# Tuning a helical minibinder against an Evansella hemerythrin domain protein

A valine sits on a helix of the target, the hemerythrin HHE cation binding domain protein from Evansella, offering a nonpolar side chain just after a run of charged residues. The site around it takes in neighboring helices and a loop near the N-terminus. Facing it is a 63-residue binder with three helices. The structures and binding outcomes described here all come from computation, and none has been measured.

Target sequence: MTEFHGCLHSGIIKPEVYCEAIQQLLEEHTVLRKEMTNFYYLASQLAYEPKRKDRHELLKNLANQIETFHKNIVAHSIKEGSYLFDVVAKYIGREDGPIEVMEKEHQIVKRHLNQFLKKYPNINGNIPEDIRELTSHIAAVFHTLTDHILKEEEVLFPLAEELLSDAEKNMLEDRFKEIKVY

Starting binder: SRRRPRELLRRLLRSGRGRRRVVRLLQALFQAISSSSSSSSEAIESAFDFFYRALEYIEKKER

Predicted structure:
């Protein structure tokens, strides 16, 4: 039994059940959104009050959270960029469309995370402008990924579930097992 | 076929012209969602409604 959310006139019909590969990506999104909420709250506190007494402790905490997030998002992004987007591109193309947009957003996120990690050890925590510059990278990551994830959940994942063959879905599931192992 | 998004999308994606039109509609949907990321579900629902009506129009012309 399958119940569509909304009528045909209200959008792309989301399946009630996704294949295992896409379900895994959705479960990872839940964890990633929690991490993003946590580090964005922290970065926002620093940006709003860059002279607060506990700023050095908060900066260290933020950097630790970003290092953990970076590892998690890299693994997640490989599943999407190396496998999911590759098979979806067979149906809608890789260039000049949604897949190119998503791939560029992955690069934007990667660039800002790398800039944060490069700059953090060298900033002066007593200069508000240094703190604001550093946290601006985190804001860019948060806003880009929030938008990116929404487009995946509302458009690309339903599209992939509709378009991909059972063989392609099984291949994704198998490939994803290899990535999460470290 | 007002009810078969999978069949409609597959049919339109078979031709280069149909594929380009579908891809442009997907891009427009992306833009609408991105513009509404501060949370208007009505705007997102309207964008999906336009997307499906545009697909039906394209199918009618491509048949």
């Amino acid at each position: 039994m399958t119940e569509f959310h909304g009528c045909l006139h209200s959008g792309i019909i989301k399946p009630e059940v996704y294949c295992e590969a896409i379900q895994q990506l959705l479960e990872e999104h839940t964890v990633l959104r929690k991490e993003m909420t946590n580090f964005y709250y922290l970065a926002s506190q620093l940006a709003y009050e860059p002279k607060r007494k506990d700023r050095h402790e908060l900066l260290k905490n933020l950097a630790n959270q970003i290092e953990t997030f970076h590892k998690n998002i890299v693994a997640h992004s490989i599943k999407e960029g190396s496998y999911l987007f590759d098979v979806v591109a067979k149906y809608i193309g890789r260039e000049d469309g949604p897949i190119e947009v998503m791939e560029k957003e992955h690069q934007i996120v990667k660039r800002h995370l790398n800039q944060f990690l490069k700059k953090y050890p060298n900033i002066n925590g007593n200069i508000p402008e240094d703190i604001r510059e550093l946290t601006s990278h985190i804001a860019a990551v948060f806003h880009t990924l929030t938008d990116h994830i929404l487009k995946e959940e509302e458009v690309l994942f339903p599209l992939a579930e509709e378009l991909l063959s059972d063989a392609e879905k099984n291949m994704l599931e198998d490939r994803f097992k290899e990535i999460k192992v470290y | 076929s007002r009810r078969r998004p999978r069949e409609l999308l597959r049919r339109l994606l078979r031709s280069g012209r149909g594929r380009r039109r579908v891809v442009r509609l997907l891009q427009a949907l992306f833009q609408a969602i991105s513009s509404s990321s501060s949370s208007s579900s009505e705007a997102i629902e309207s964008a999906f409604d336009f997307f499906y009506r545009a697909l039906e129009y394209i199918e009618k012309k491509e048949r």

That valine is target V155, initially touched by binder L29, F30 and F48. Each variant makes substitutions in the incumbent, the best design so far, and is compared with it. Substitutions are always in the binder.

## Variant 1

L9->K, L26->R, E45->F and F48->H together rank far worse than the starting design.

Beforehand, binder L26 on helix 2 rests against target I92 and P98, and binder F48 on helix 3 lies across target G11, I12, E154 and V155. Positions 9 and 45 only graze the surface. The variant has no reliable bound structure, so its new contacts are unknown. Bringing charge into nonpolar contacts is a plausible cost, but no single substitution can be blamed.

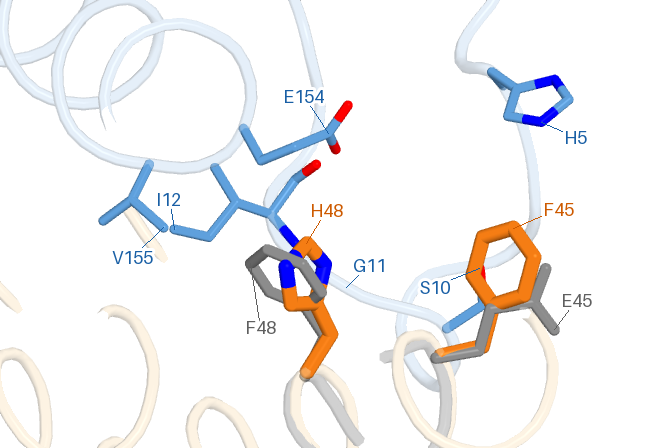
F48->H and E45->F are overlaid on the earlier pose near target S10, G11, I12, E154 and V155, with old side chains gray, new ones orange and target residues blue. These views use one predicted model apiece and draw its polar contacts as dashes; the text goes by what most predictions agree on, which may be fewer bonds.

## Variant 2

With L9->E and Y52->F, predicted affinity falls steeply.

Binder L9 on helix 1 brushes target L159 and L163. On helix 3, binder Y52 sits against target G11 and I12 and hydrogen-bonds to the I13 backbone. Phenylalanine lacks tyrosine's hydroxyl, and glutamate would put a charge beside leucines. Either could matter, and the variant's placement is too uncertain to tell.

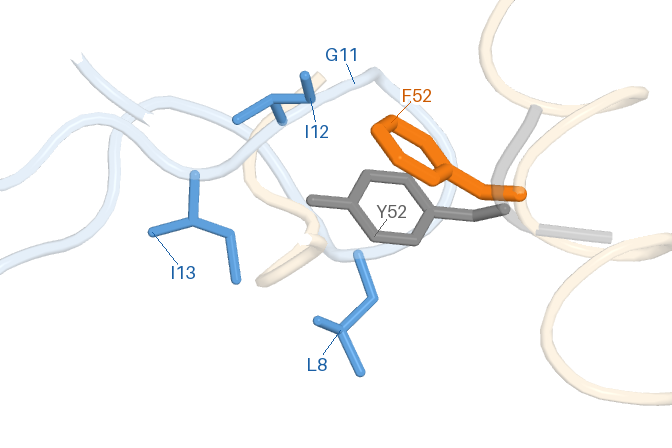
Y52->F is superimposed on the earlier pose beside target G11, I12 and I13.

## Variant 3

The combination L9->Y, F30->M, F48->L and Y52->Q ranks worse.

Binder F30 reaches from helix 2 into a patch formed by target P98, V101, M102, K151 and V155. This variant removes its ring and those at 48 and 52, while enlarging position 9. No dependable pose emerges. Methionine and leucine are still nonpolar, so shape may matter here as well as hydrophobicity.

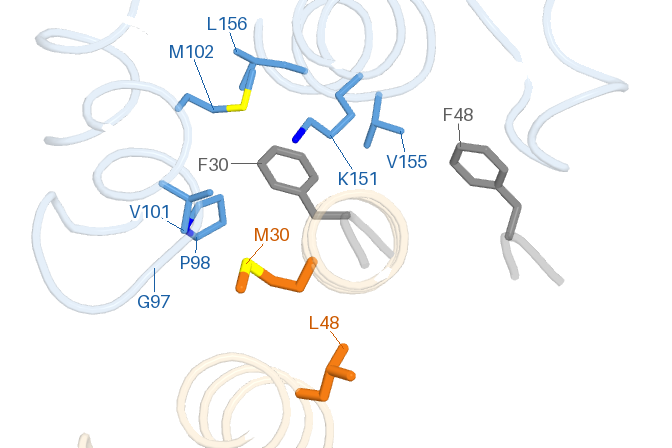
F30->M and F48->L appear with target P98, V101, M102, K151 and V155.

## Variant 4

After L29->G and F48->S, predicted binding is greatly reduced.

Both original side chains touch target V155, and both replacements are much smaller. Glycine also tends to destabilize helices. Lost packing and a looser helix 2 are reasonable guesses, though there is no trustworthy complex to check them against.

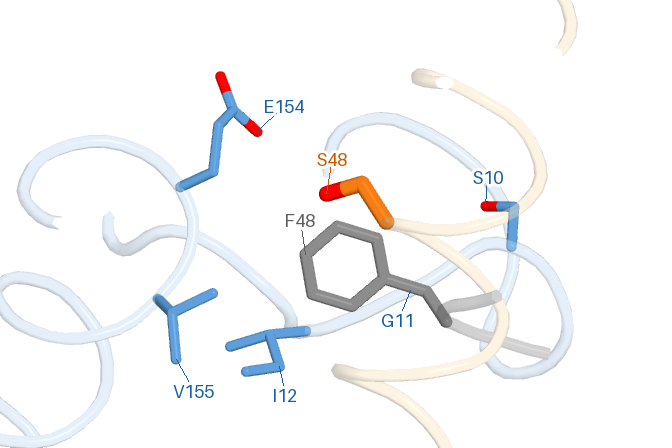
F48->S is laid over the earlier pose near target G11, I12, E154 and V155.

## Variant 5

Pairing R3->E with F51->H lowers predicted affinity, and the starting design remains the incumbent.

Binder R3 on helix 1 has no lasting contact, whereas binder F51 on helix 3 leans on target I12. The more polar histidine may be a poorer partner for isoleucine. The variant cannot be placed reliably, however, and the charge reversal could also contribute.

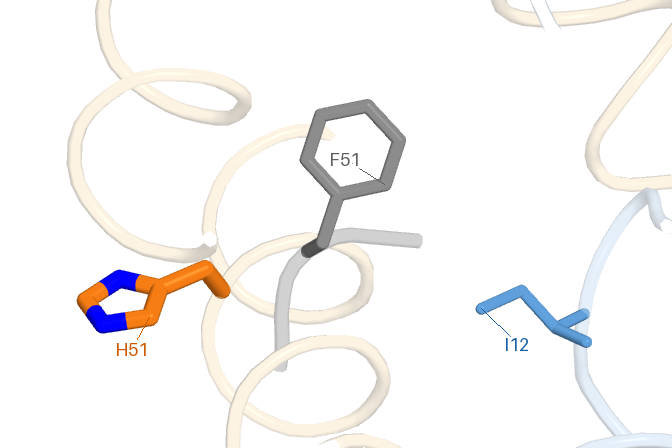
F51->H is shown beside target I12.

## Variant 6

R19->K and Q27->V improve predicted binding, and both carry forward in a new incumbent.

Both lie on helix 2. Where R19 only skims the target, K19 hydrogen-bonds to the backbone of target Y91 and rests on I92. Binder V27 keeps glutamine's contacts with target G97 and P98, a surface that may suit a compact nonpolar group better. Binder L9 also settles against target L159. The credit cannot be divided between the substitutions.

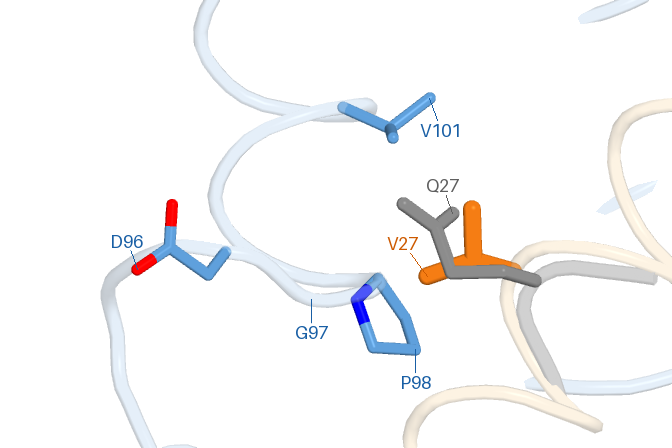
Q27->V is shown with target D96, G97, P98 and V101.

## Variant 7

With P5->R, R6->L, I33->V and E42->P, the design ranks better, and all four are kept.

On helix 1, P5 rests on target I13, while R5 merely brushes target S10 and G11. In the outgoing incumbent, R6 contacts target I13, K14 and P15 and forms a salt bridge with E162; L6 retains only packing against E162. On helix 2, V33 keeps target L150 and K151 and adds E154, and binder S34 regains its starting hydrogen bond to target D147. Position 42 stays out of steady contact.

Better seating of helix 2 may outweigh the losses, which include binder K19's hydrogen bond and L9's packing, but the contacts do not clearly explain the gain.

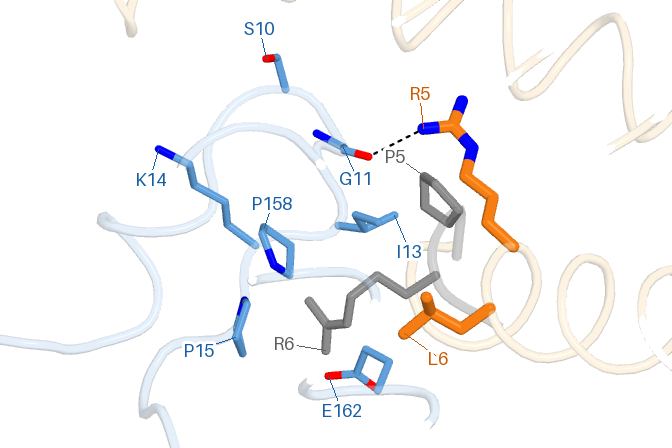
R6->L and P5->R appear with target S10, G11, I13, K14, P15 and E162.

## Variant 8

R2->D, R10->K, V33->N and F48->T bring a large fall in predicted affinity.

In the incumbent, R2 has no steady partner, R10 on helix 1 hydrogen-bonds to the backbone of target E162, and F48 touches target I12. Asparagine would put a polar amide where V33 meets target L150, and threonine has far less reach than phenylalanine. These are possible costs only, since the new pose is unresolved.

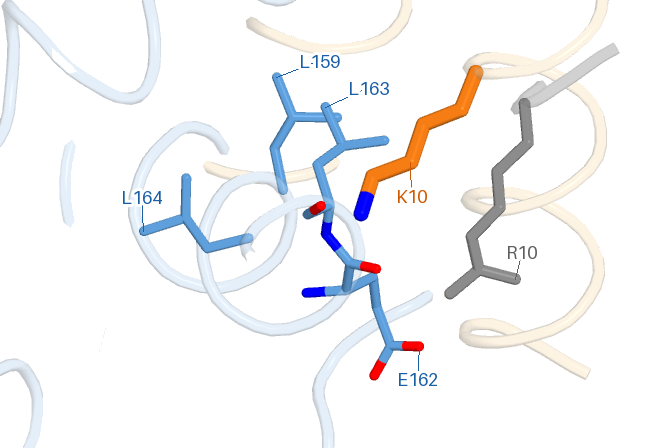
R10->K is overlaid on the earlier pose near target L159, E162 and L163.

## Variant 9

The variant carrying L29->Y and D49->Q ranks far worse.

Binder L29 sits against target V155, while D49 on helix 3 hardly reaches target S10. No convincing complex is predicted. Tyrosine may fit poorly in leucine's space, and the earlier glycine result is consistent with a preference for medium size, although neither substitution is tested alone.

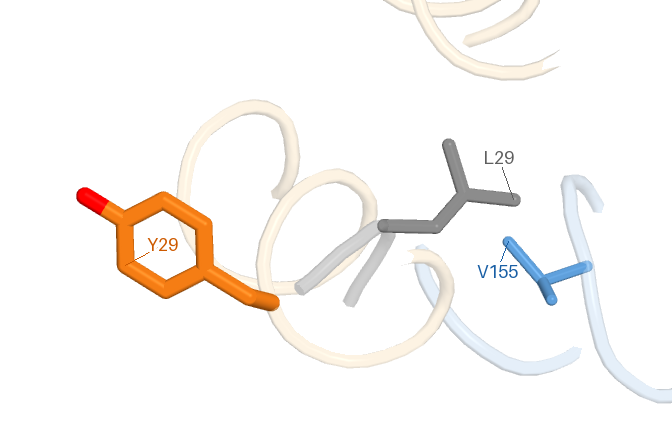
L29->Y is superimposed on the earlier pose beside target V155.

## Variant 10

L9->E and I44->F sharply reduce predicted binding.

Binder L9 lightly touches target L159, and I44 on helix 3 lightly touches target E154. Such faint contacts do not explain so large a loss, and the variant offers no reliable pose. These nonpolar residues might help hold the binder's own helices together.

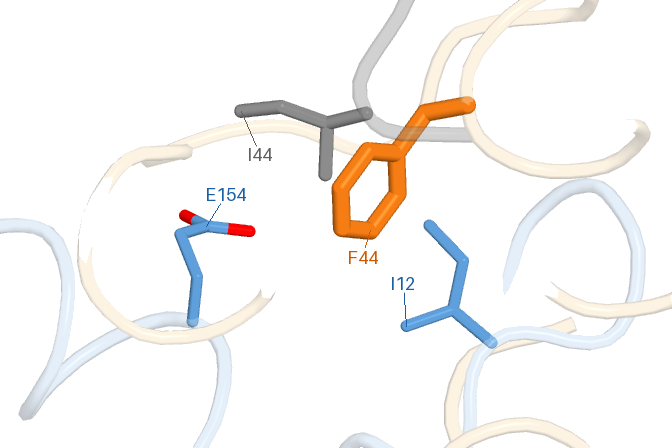
I44->F is laid over the earlier pose with target I12 and E154.

## Variant 11

Under L6->V, F30->Y, S34->T and S39->T, predicted affinity drops a long way.

Beforehand, binder L6 meets target E162, binder S34 bonds to target D147, and binder loop residue S39 lies against target E154. The substitutions look conservative, but tyrosine would bring a hydroxyl into F30's largely nonpolar patch, and the branched valine and threonine are less comfortable in helices. Without a dependable structure, both explanations remain tentative.

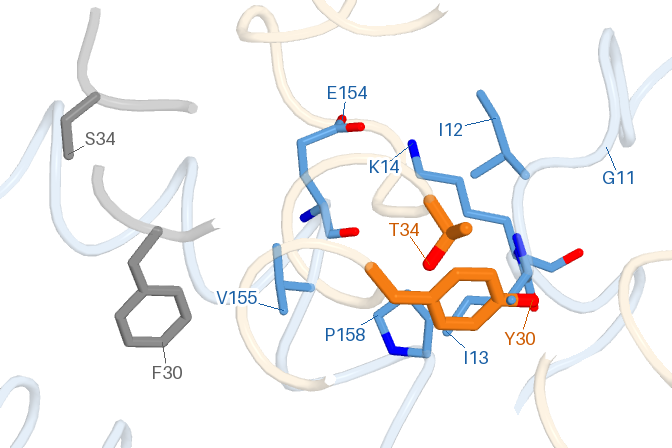
F30->Y and S34->T are overlaid on the earlier pose, with target I12, I13, E154 and V155 among the residues drawn.

## Variant 12

Combining R2->A, L6->Y, L26->F and F30->V gives a design that ranks far worse.

In the incumbent, L26 touches target P98 and L159, one helical turn from binder F30. Enlarging 26 while shrinking 30 may misplace bulk along this face. The helix 1 substitutions, one at the contact with target E162, complicate that reading, and the new contacts cannot be established.

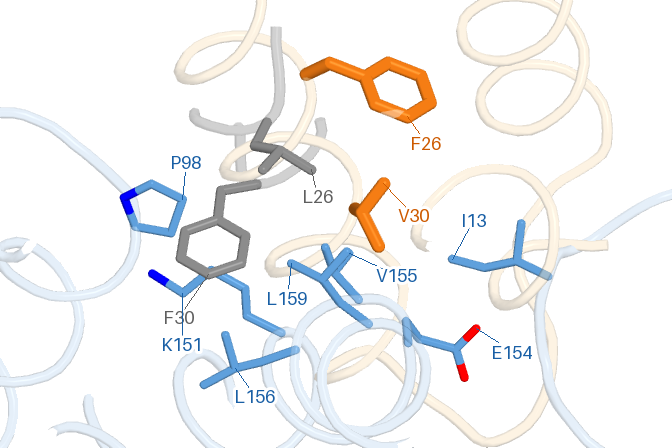
F30->V and L26->F are superimposed on the earlier pose near target P98, K151, V155 and L159.

## Variant 13

With L6->A and F48->W, predicted affinity rises, and this variant becomes the incumbent.

Just before the change, F48 rests only on target I12. W48 lies against target I13 and V155 and hydrogen-bonds to the E154 backbone. Tryptophan offers both a broad ring and an NH donor, a combination absent from the histidine, leucine, serine and threonine tried here. Binder A6 only grazes target E162, but binder R5 gains contact with target I12, and R10 gains packing and a hydrogen bond to target L163. Either substitution, or both, may be responsible.

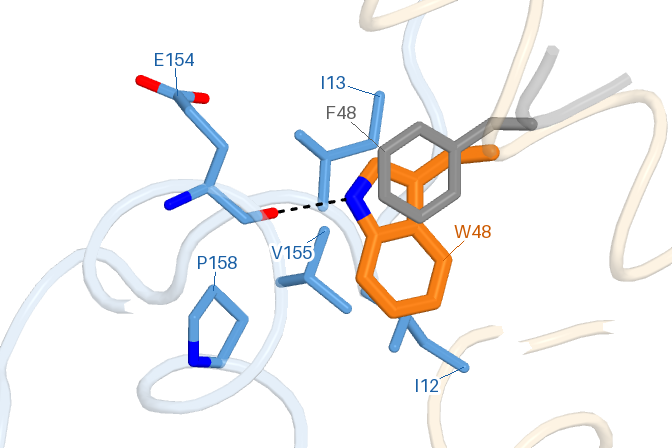
F48->W is shown among target I12, I13, E154, V155 and P158.

## Variant 14

V23->G, R24->K, S40->N and Y52->F together rank better, and all pass into the incumbent.

In the binder's loop, S40 has no steady partner, whereas N40 hydrogen-bonds to target K14 and, through its own backbone, to target E154. On helix 2, G23 gives up valine's contact with target I92, and position 24 stays off the interface. F52 loses tyrosine's contact with target I12. Elsewhere, binder K19 trades packing on target I92 for a bond to the K90 backbone, binder E45 meets target S10, and binder R5 leaves target I12.

The new hydrogen bonds plausibly outweigh the lost packing. Y52->F is tolerated here, which points suspicion toward L9->E in variant 2.

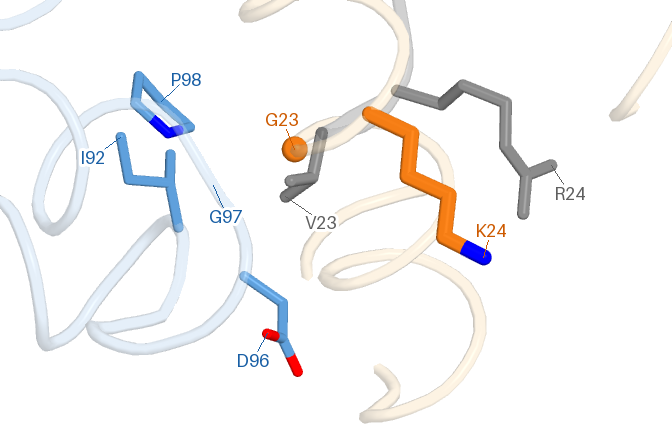
V23->G and R24->K appear with target I92, D96, G97 and P98.

## Variant 15

After R5->Q, L29->F, S36->G and S39->D, predicted binding is reduced.

Where R5 skims target G11, Q5 hydrogen-bonds to the backbone of target S10, G11 and I12. F29 still touches target V155, and positions 36 and 39 lose their faint contacts. Binder N40, however, loses its hydrogen bonds, and V33 slips off target E154. Aspartate near that glutamate, or a flexible glycine in helix 2, may disturb the binder's loop. New bonds in one place need not repay losses in another.

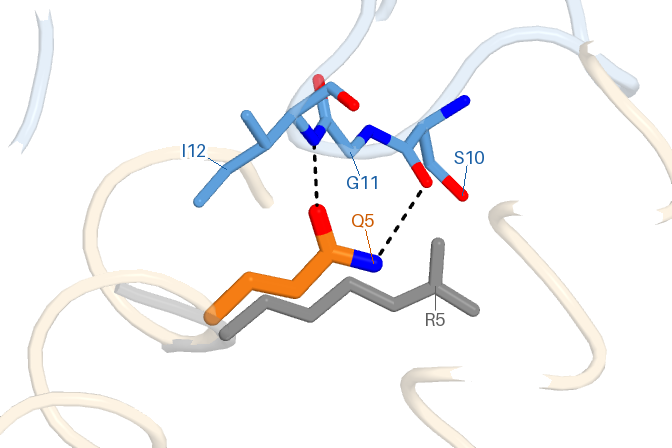
R5->Q is shown beside target S10, G11 and I12.

## Variant 16

The set S15->R, A28->V, F30->M and S36->A ranks worse, so the incumbent stands.

Positions 15 and 28 have no steady target contact before or after, and A36 loses serine's light touch on target L150. M30 keeps most of phenylalanine's partners but misses target V101. Binder N40 again loses its bonds, and gains elsewhere, including a salt bridge from binder R10 to target E162, apparently do not compensate. Flexible methionine may fill the patch less well than a ring, though its effect is not isolated.

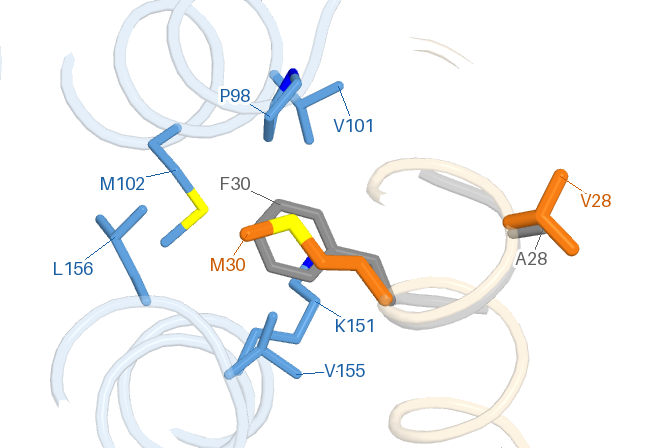
F30->M and A28->V appear with target P98, V101, M102, K151 and V155.

## The final design and what the target wants

The best design is variant 14, which ranks far better than the start and accumulates the substitutions of variants 6, 7, 13 and 14.

Final binder: SRRRRAELLRRLLRSGRGKRRVGKLLVALFQAVSSSSSSNSPAIESAWDFFFRALEYIEKKER

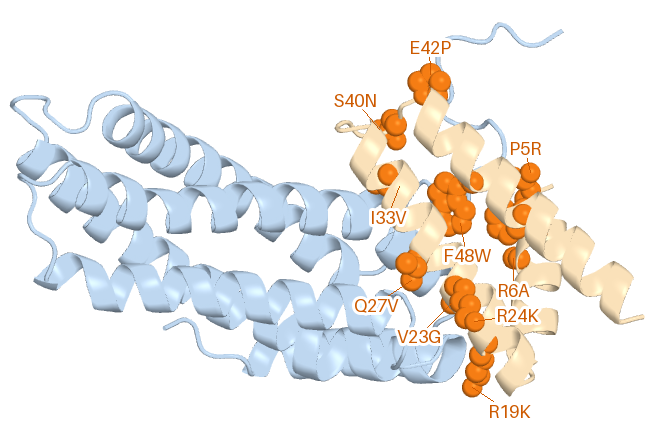
The whole final complex has the target in pale blue, the binder in pale orange and side chains that differ from the start as orange spheres.

The predictions favor a nonpolar face on binder helix 2: leucine at 26, valine at 27, leucine at 29, phenylalanine at 30 and valine at 33. Together these cover the target from I92 and P98 across to L150 and V155. Binder leucines 9 and 13 extend the surface to target L163. At binder position 48, the preference is for a large aromatic donor, tryptophan, which spans target I12, I13 and V155 and bonds to the E154 backbone.

Around this core, the favored side chains make hydrogen bonds. Binder R2, R10 and K19 reach the target backbone, binder S34 meets target D147, and binder N40 links target K14 and E154. Binder positions 6 and 23 can accept small residues.

Because every substitution comes with others, the cautions are inferences. The predictions argue against charge at binder positions 9 and 26, glycine or an aromatic ring at 29, methionine, tyrosine or valine at 30, smaller side chains at 48, and changes that pull N40 away from its partners.